# Mutating a minibinder against a universal stress protein

The target is a universal stress protein from Paracoccaceae: MYRNILVPVDLTHEEVANRILTLAKRLSASGARVTVIHVLPDIPSYVDTYVPHDVREARAKEQREILERMVAAAGLKADVRIAYGPPHNRILDVLDEVAPDLVIIGSHRPGLSDYFLGSTAARVVRHAQCSVLVDR

The starting binder has 77 residues: MTKEEAIAELKALLRELKELEKKLDNEELRQSVAFYEDFIGFLERTKLKISNEFFANLERIMEKLVREYRREVEEQQ

Backbone model:
């Protein structure tokens, strides 16, 4: 049982996201801290100059609400975070901040061999000084 | 121009970018496609009032990208 779990989620792959949230619930100790993060793509610089602040905020709010509902459906109490940027960088930033004893990552490429590890998951495995569960 | 019409134009441009993505091994284009797919979906779903000027600017940006990547495909021939 783990006491401090980080769960990076990709909302574009909802089935994988639900599966790893369920796994986080099953592996969490009573009173465990769970942090769930989804990283949104950065707005390209050419677009960014035209994006109103309220549009930026609303996009993040929508994604937070979706993720909060998924977390609640899994029976988790979690700190839900939305970040912008390269997924690996934002995930590693939170990993360093939170110092978890477990990171749970979905790594899934249908139609590829079982030996292929996604670039985000590979970077987390190399960086983390804690257990990393890669759900395939 | 209505929101529905603006979204339809953006989706048409996105389809063009996706076709160009298939012809090019270009990480920057892949990232652009991922962003526009997510962002256009958000614009379609949101209740926020989006100005026609914003839609026009976004269309112009995407049209420019389509032209630039088409030129890149042609240069590879």
């Amino acid at each position: 049982m783990y006491r401090n779990i980080l769960v990076p989620v990709d909302l574009t792959h909802e089935e994988v996201a639900n599966r790893i949230l369920t796994l986080a619930k099953r592996l969490s100790a009573s009173g465990a801290r769970v942090t769930v993060i989804h990283v949104l793509p950065d707005i390209p610089s050419y677009v960014d100059t035209y994006v109103p602040h309220d549009v930026r905020e609303a996009r993040a709010k929508e994604q937070r609400e979706i993720l909060e509902r998924m977390v609640a459906a899994a029976g988790l109490k979690a700190d839900v975070r939305i970040a912008y940027g390269p997924p690996h960088n934002r995930i590693l930033d939170v990993l360093d901040e939170v110092a978890p004893d477990l990171v749970i990552i979905g790594s899934h490429r249908p139609g590829l061999s079982d030996y292929f590890l996604g670039s985000t998951a590979a970077r987390v495995v190399r960086h983390a000084q804690c257990s990393v569960l890669v759900d395939r | 121009m209505t929101k529905e019409e603006a979204i339809a134009e953006l989706k048409a441009l996105l389809r063009e970018l996706k076709e160009l993505e298939k012809k090019l091994d270009n990480e920057e284009l892949r990232q652009s496609v991922a962003f526009y797919e997510d962002f256009i979906g958000f614009l379609e779903r949101t209740k926020l009032k989006i100005s026609n000027e914003f839609f026009a600017n976004l269309e112009r940006i995407m049209e420019k990208l389509v032209r630039e990547y088409r030129r890149e495909v042609e240069e590879q021939q």

The site runs from about Leu40 to Gln63 of the target. Its loops and helices present a largely hydrophobic surface, with the charged Arg59 and Glu62 at one end, and the binder meets it mainly with helices 2 and 3. Nothing here is measured in a laboratory: structures and outcomes alike are computed predictions. Each step mutates the best design so far, called the reference, and is compared with it.

## Step 1: tyrosine in place of Phe42

With tyrosine in place of Phe42 in binder helix 2, predicted binding is reduced. Both rings lie against target Ala58, Arg59 and Glu62, so the contacts do not explain the loss. The added hydroxyl may be costly to shield from water. Phe42 stays.

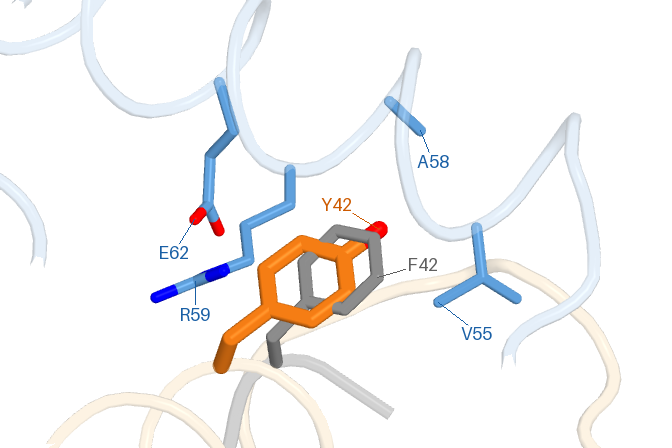
Tyrosine (orange) in place of Phe42 (gray), with target Val55, Ala58, Arg59 and Glu62 in blue. In every panel, a dashed line is a polar contact in that particular model; a bond that most other predictions lack is treated as absent in the text.

## Step 2: lysine in place of Leu48

Lysine in place of Leu48, in a binder loop, gives a poorer predicted binder. Leucine covers target Val55 and Ala58, whereas lysine keeps only Ala58, and binder Phe39 also loses Val55. A charged side chain probably suits this nonpolar patch less well, and the mutation is dropped.

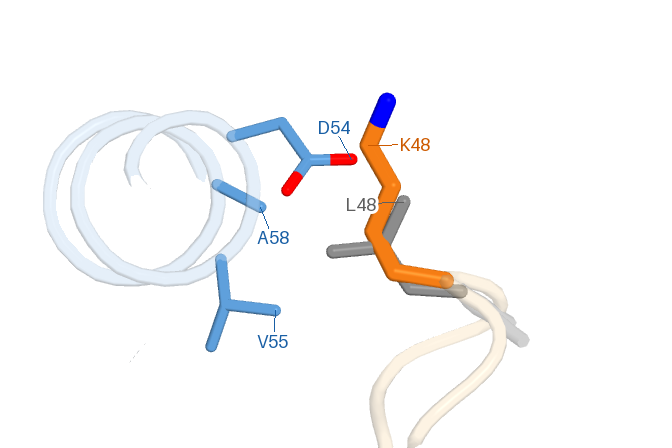
Lysine in place of Leu48, with target Asp54, Val55 and Ala58.

## Step 3: methionine in place of Phe42

Methionine in place of binder Phe42 is predicted to impair binding. It still touches target Arg59 but gives up Ala58 and Glu62. Hydrophobicity alone seems insufficient here, since a flexible chain lacks the broad face of a ring. The reference stands.

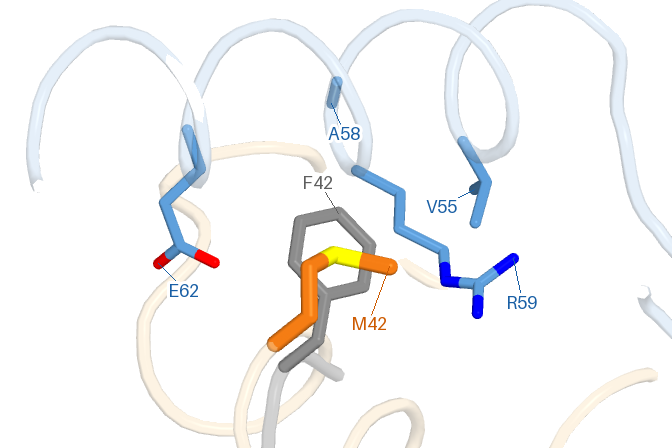
Methionine in place of Phe42, with target Val55, Ala58, Arg59 and Glu62.

## Step 4: lysine in place of Glu9

Lysine in place of Glu9, in binder helix 1, leaves predicted binding essentially unchanged. Neither residue makes lasting contact with the target, which probably explains why reversing the charge matters so little. Glu9 is retained.

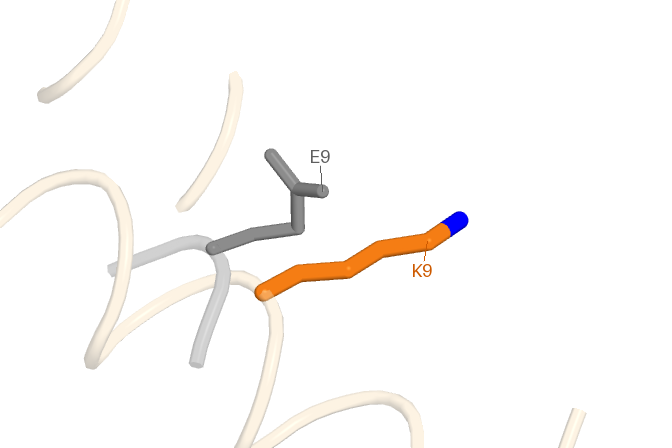
Lysine in place of Glu9, with no target residue near enough to draw.

## Step 5: methionine, asparagine and tyrosine in place of Phe35, Asp38 and Leu58

The binder receives methionine in place of Phe35 and asparagine in place of Asp38 in helix 2, plus tyrosine in place of Leu58 in helix 3. The predicted effect is negative, and none is kept.

Met35 retains target Ile43 and Pro44 but trades Pro41 and Val47 for Asp42. Asn38 touches target Thr12 and replaces the salt bridge to Arg59 with a hydrogen bond. Tyr58 rests on target Val47, which leucine only grazes.

Nearby, binder Tyr36 gains target Pro44, binder Phe39 shifts from target Val51 and Val55 to Ile43, and binder Arg45 comes close to the like-charged target Arg59. Both disturbed packing and poorer charge pairing may contribute, but the mutations' effects cannot be separated.

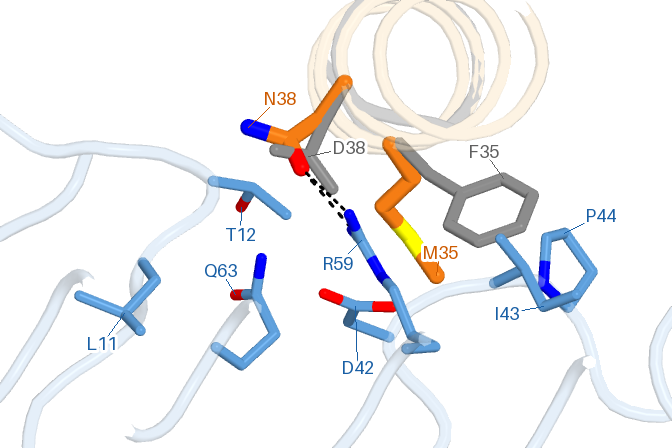
Methionine in place of Phe35 and asparagine in place of Asp38, with the old binder laid onto the new pose beside target Thr12, Asp42, Ile43, Pro44 and Arg59.

## Step 6: arginine in place of Phe42

With arginine in place of binder Phe42, predicted binding is greatly reduced. The variant cannot be placed reliably on the target, so its contacts are unknown. Plausibly it loses the ring's packing while bringing a positive charge next to target Arg59. Phenylalanine remains.

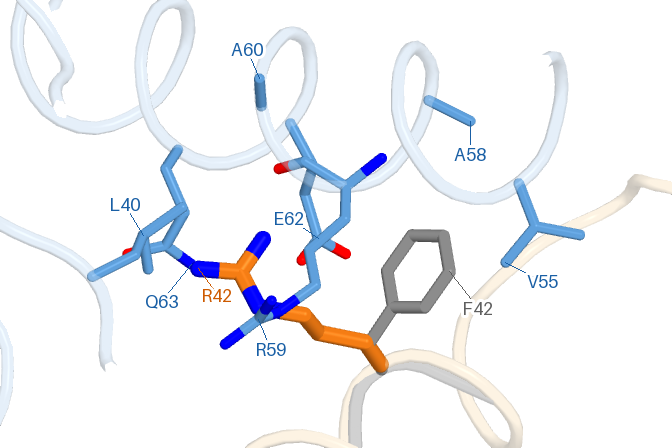
Arginine in place of Phe42, laid onto the earlier design's pose near target Val55, Ala58, Arg59 and Glu62.

## Step 7: leucine, isoleucine and phenylalanine in place of Phe35, Arg45 and Leu48

Leucine in place of Phe35, isoleucine in place of Arg45 and phenylalanine in place of Leu48 make a far poorer predicted binder. In the reference, these positions supply packing on the target loop around Ile43, a salt bridge from helix 2 to target Glu62, and cover for target Val55. Isoleucine cannot form that bridge, and the other mutations alter shape, but with no dependable model of the complex the cause stays uncertain. All are discarded.

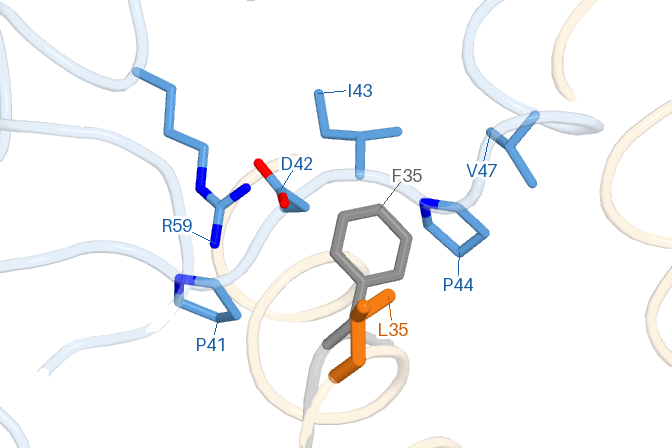
Leucine in place of Phe35, with target Pro41, Ile43, Pro44 and Val47.

## Step 8: alanine in place of Leu65

Alanine in place of Leu65, in binder helix 3, is predicted to improve binding. Neither side chain steadily touches the target, so the contacts offer no explanation. Small, helix-favoring alanine might let the binder's helices settle differently. This variant becomes the reference.

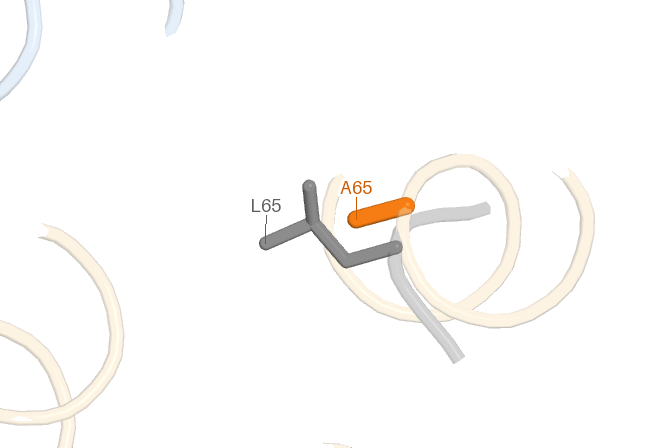
Alanine in place of Leu65, with no target residue close enough to show.

## Step 9: methionine, tyrosine and proline in place of Phe42, Phe54 and Ile61

Methionine in place of binder Phe42 is combined with tyrosine in place of Phe54 and proline in place of Ile61, both in helix 3. The predicted effect is strongly negative, and no reliable bound arrangement emerges.

In the reference, Phe54 sits against target Tyr50, Val51 and Pro52, and Ile61 against target Tyr46, Val47 and Tyr50. Proline lacks a backbone amide hydrogen and may distort the helix carrying both. However, Met42 is already unfavorable in step 3, and the share of Tyr54 is unknown. The reference stands.

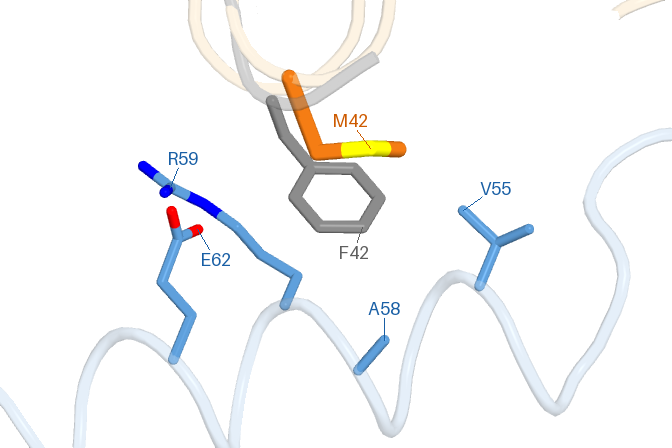
Methionine in place of Phe42, beside target Val55, Ala58, Arg59 and Glu62.

## Step 10: aspartate in place of Glu28

Aspartate in place of Glu28, in binder helix 2, has a roughly neutral predicted effect. The shorter side chain loses a glancing contact with target Tyr46, while binder Ser32 gains a hydrogen bond to that residue. These changes may be minor or may cancel. Glu28 stays.

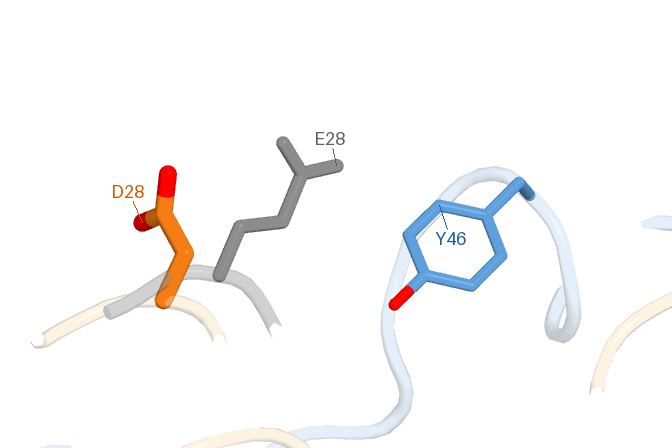
Aspartate in place of Glu28, with target Tyr46.

## Step 11: leucine in place of Asn57

With leucine in place of Asn57 in binder helix 3, predicted binding is about the same. Either residue leans on target Tyr50, and binder Ser32 again gains its bond to target Tyr46. Extra hydrophobicity apparently offers little here, and leucine is not adopted.

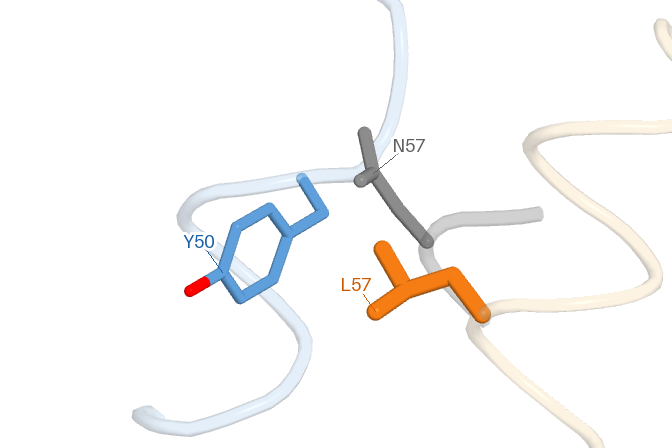
Leucine in place of Asn57, with target Tyr50.

## Step 12: threonine, glutamine and phenylalanine in place of Ala34, Asp38 and Leu58

Together, threonine in place of Ala34, glutamine in place of Asp38 and phenylalanine in place of Leu58 reduce predicted binding. In binder helix 2, Thr34 loses alanine's faint touch on target Pro41. Gln38 meets target Thr12 but forfeits aspartate's Pro41 contact and Arg59 salt bridge, while Phe58 gains packing against target Val47.

As in step 5, a neutral residue at 38 accompanies an aromatic one at 58, so either could be responsible. None is carried forward.

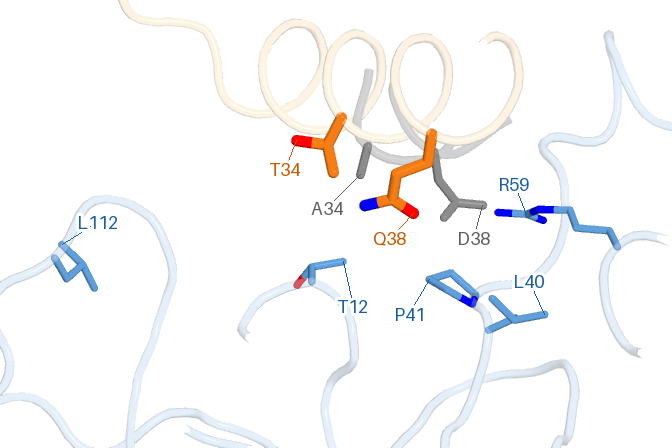
Glutamine in place of Asp38 and threonine in place of Ala34, with target Thr12, Leu40, Pro41 and Arg59.

## Step 13: aspartate in place of Asn57

Aspartate in place of Asn57 gives a better predicted binder, which becomes the reference. Contact with target Tyr50 persists, and binder Ser32 gains its hydrogen bond to target Tyr46. That bond also appears without benefit in steps 10 and 11, so it is unlikely to explain the gain alone. The negative charge may help, although the contacts do not show how.

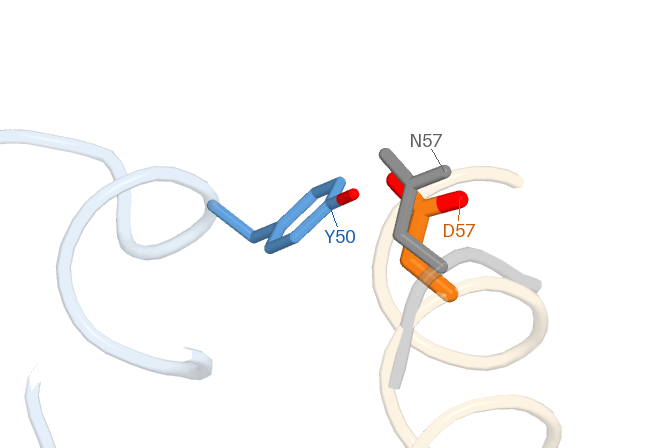
Aspartate in place of Asn57, with target Tyr50.

## Step 14: serine, glutamate and arginine in place of Asn26, Asp38 and Glu63

The binder takes serine in place of Asn26 in a loop, glutamate in place of Asp38, and arginine in place of Glu63 in helix 3. Predicted binding is improved, and all three enter the reference.

Glu38 keeps the salt bridge to target Arg59 and the Pro41 contact, and its longer chain adds packing against target Leu40 and Arg59. Binder positions 26 and 63 make no lasting target contact before or after. Greater reach with the same charge is a plausible explanation, but no variant isolates it.

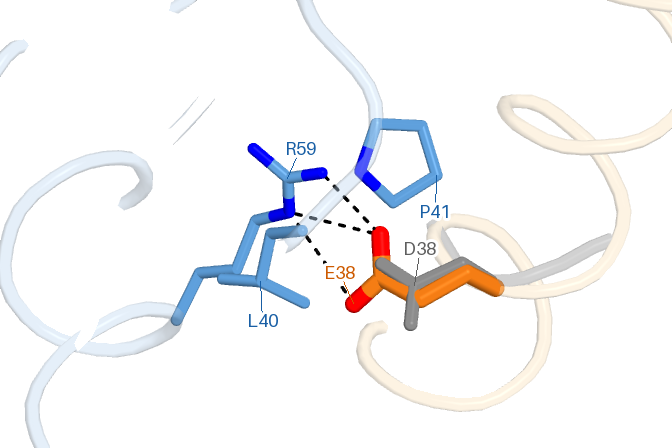
Glutamate in place of Asp38, with target Leu40, Pro41 and Arg59.

## Step 15: isoleucine, valine and alanine in place of Glu38, Phe39 and Arg45

Isoleucine in place of Glu38, valine in place of Phe39 and alanine in place of Arg45, all in binder helix 2, are predicted to impair binding severely. The variant's position on the target is uncertain. It lacks the charges that pair with target Arg59 and Glu62, and the ring that spans target Val51, Val55 and Arg59. Any of these losses could matter, and the mutations are rejected.

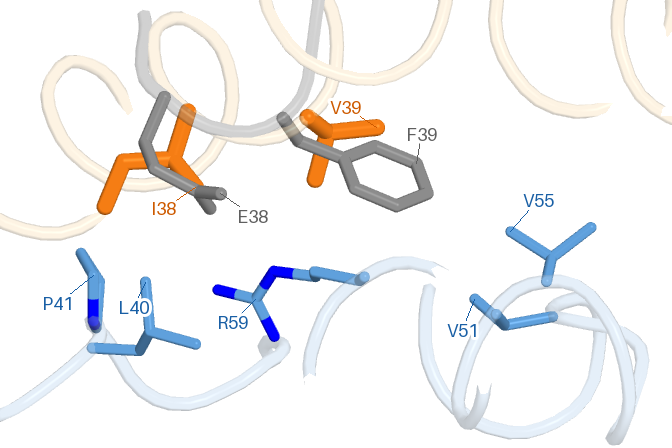
Isoleucine in place of Glu38 and valine in place of Phe39, laid onto the earlier design's pose beside target Leu40, Pro41, Val51, Val55 and Arg59.

## Step 16: glutamate in place of Lys23

Glutamate in place of Lys23, in binder helix 1, makes no appreciable difference to predicted binding. As in step 4, the charge reversal falls outside the contact surface. Lys23 is retained.

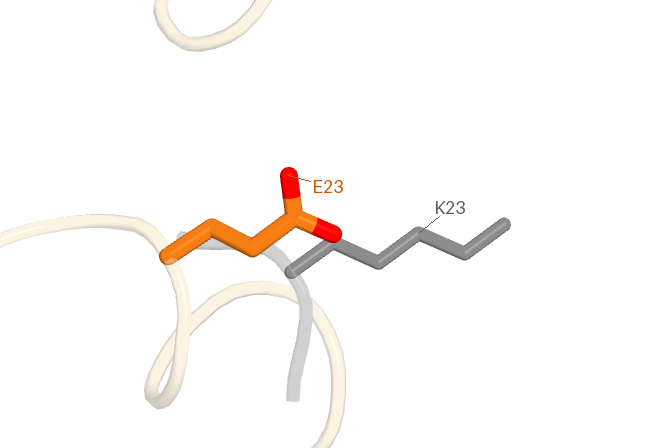
Glutamate in place of Lys23, with no target residue near enough to appear.

## The resulting design

The best design comes from step 14 and is a far better predicted binder than the start. It carries Ser26, Glu38, Asp57, Arg63 and Ala65: MTKEEAIAELKALLRELKELEKKLDSEELRQSVAFYEEFIGFLERTKLKISNEFFADLERIMRKAVREYRREVEEQQ

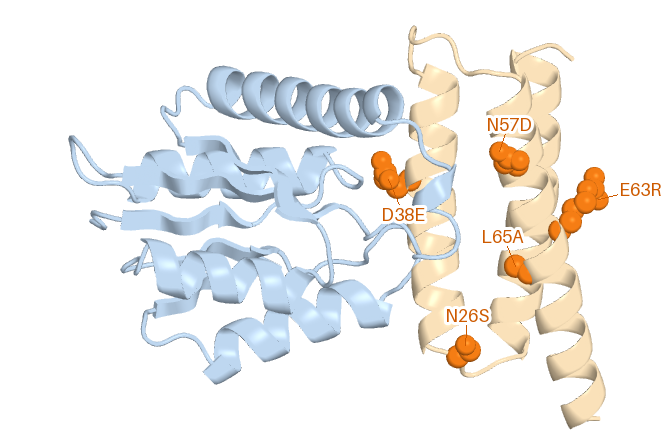
The whole final complex, with the target pale blue, the binder pale orange and side chains that differ from the start as orange spheres.

## What the predictions favor

The predictions favor a hydrophobic binder face with complementary charges alongside it. Binder Phe35 and Tyr36 cover the target loop around Val47, while Phe39 and Leu48 meet target Val55, and Phe54 and Ile61 meet target Tyr50. Of these, only Leu48 is tested alone. At binder position 42, phenylalanine outperforms tyrosine, methionine and especially arginine.

The favored design pairs an acidic residue at 38 with target Arg59, and Arg45 with target Glu62, although the evidence comes from combined mutations. Aspartate at 57 and alanine at 65 each improve predicted binding for less evident reasons.

The predictions argue against positive charge at binder positions 42 and 48 and, less conclusively, against removing the salt bridges, shrinking the interface rings or putting proline in helix 3.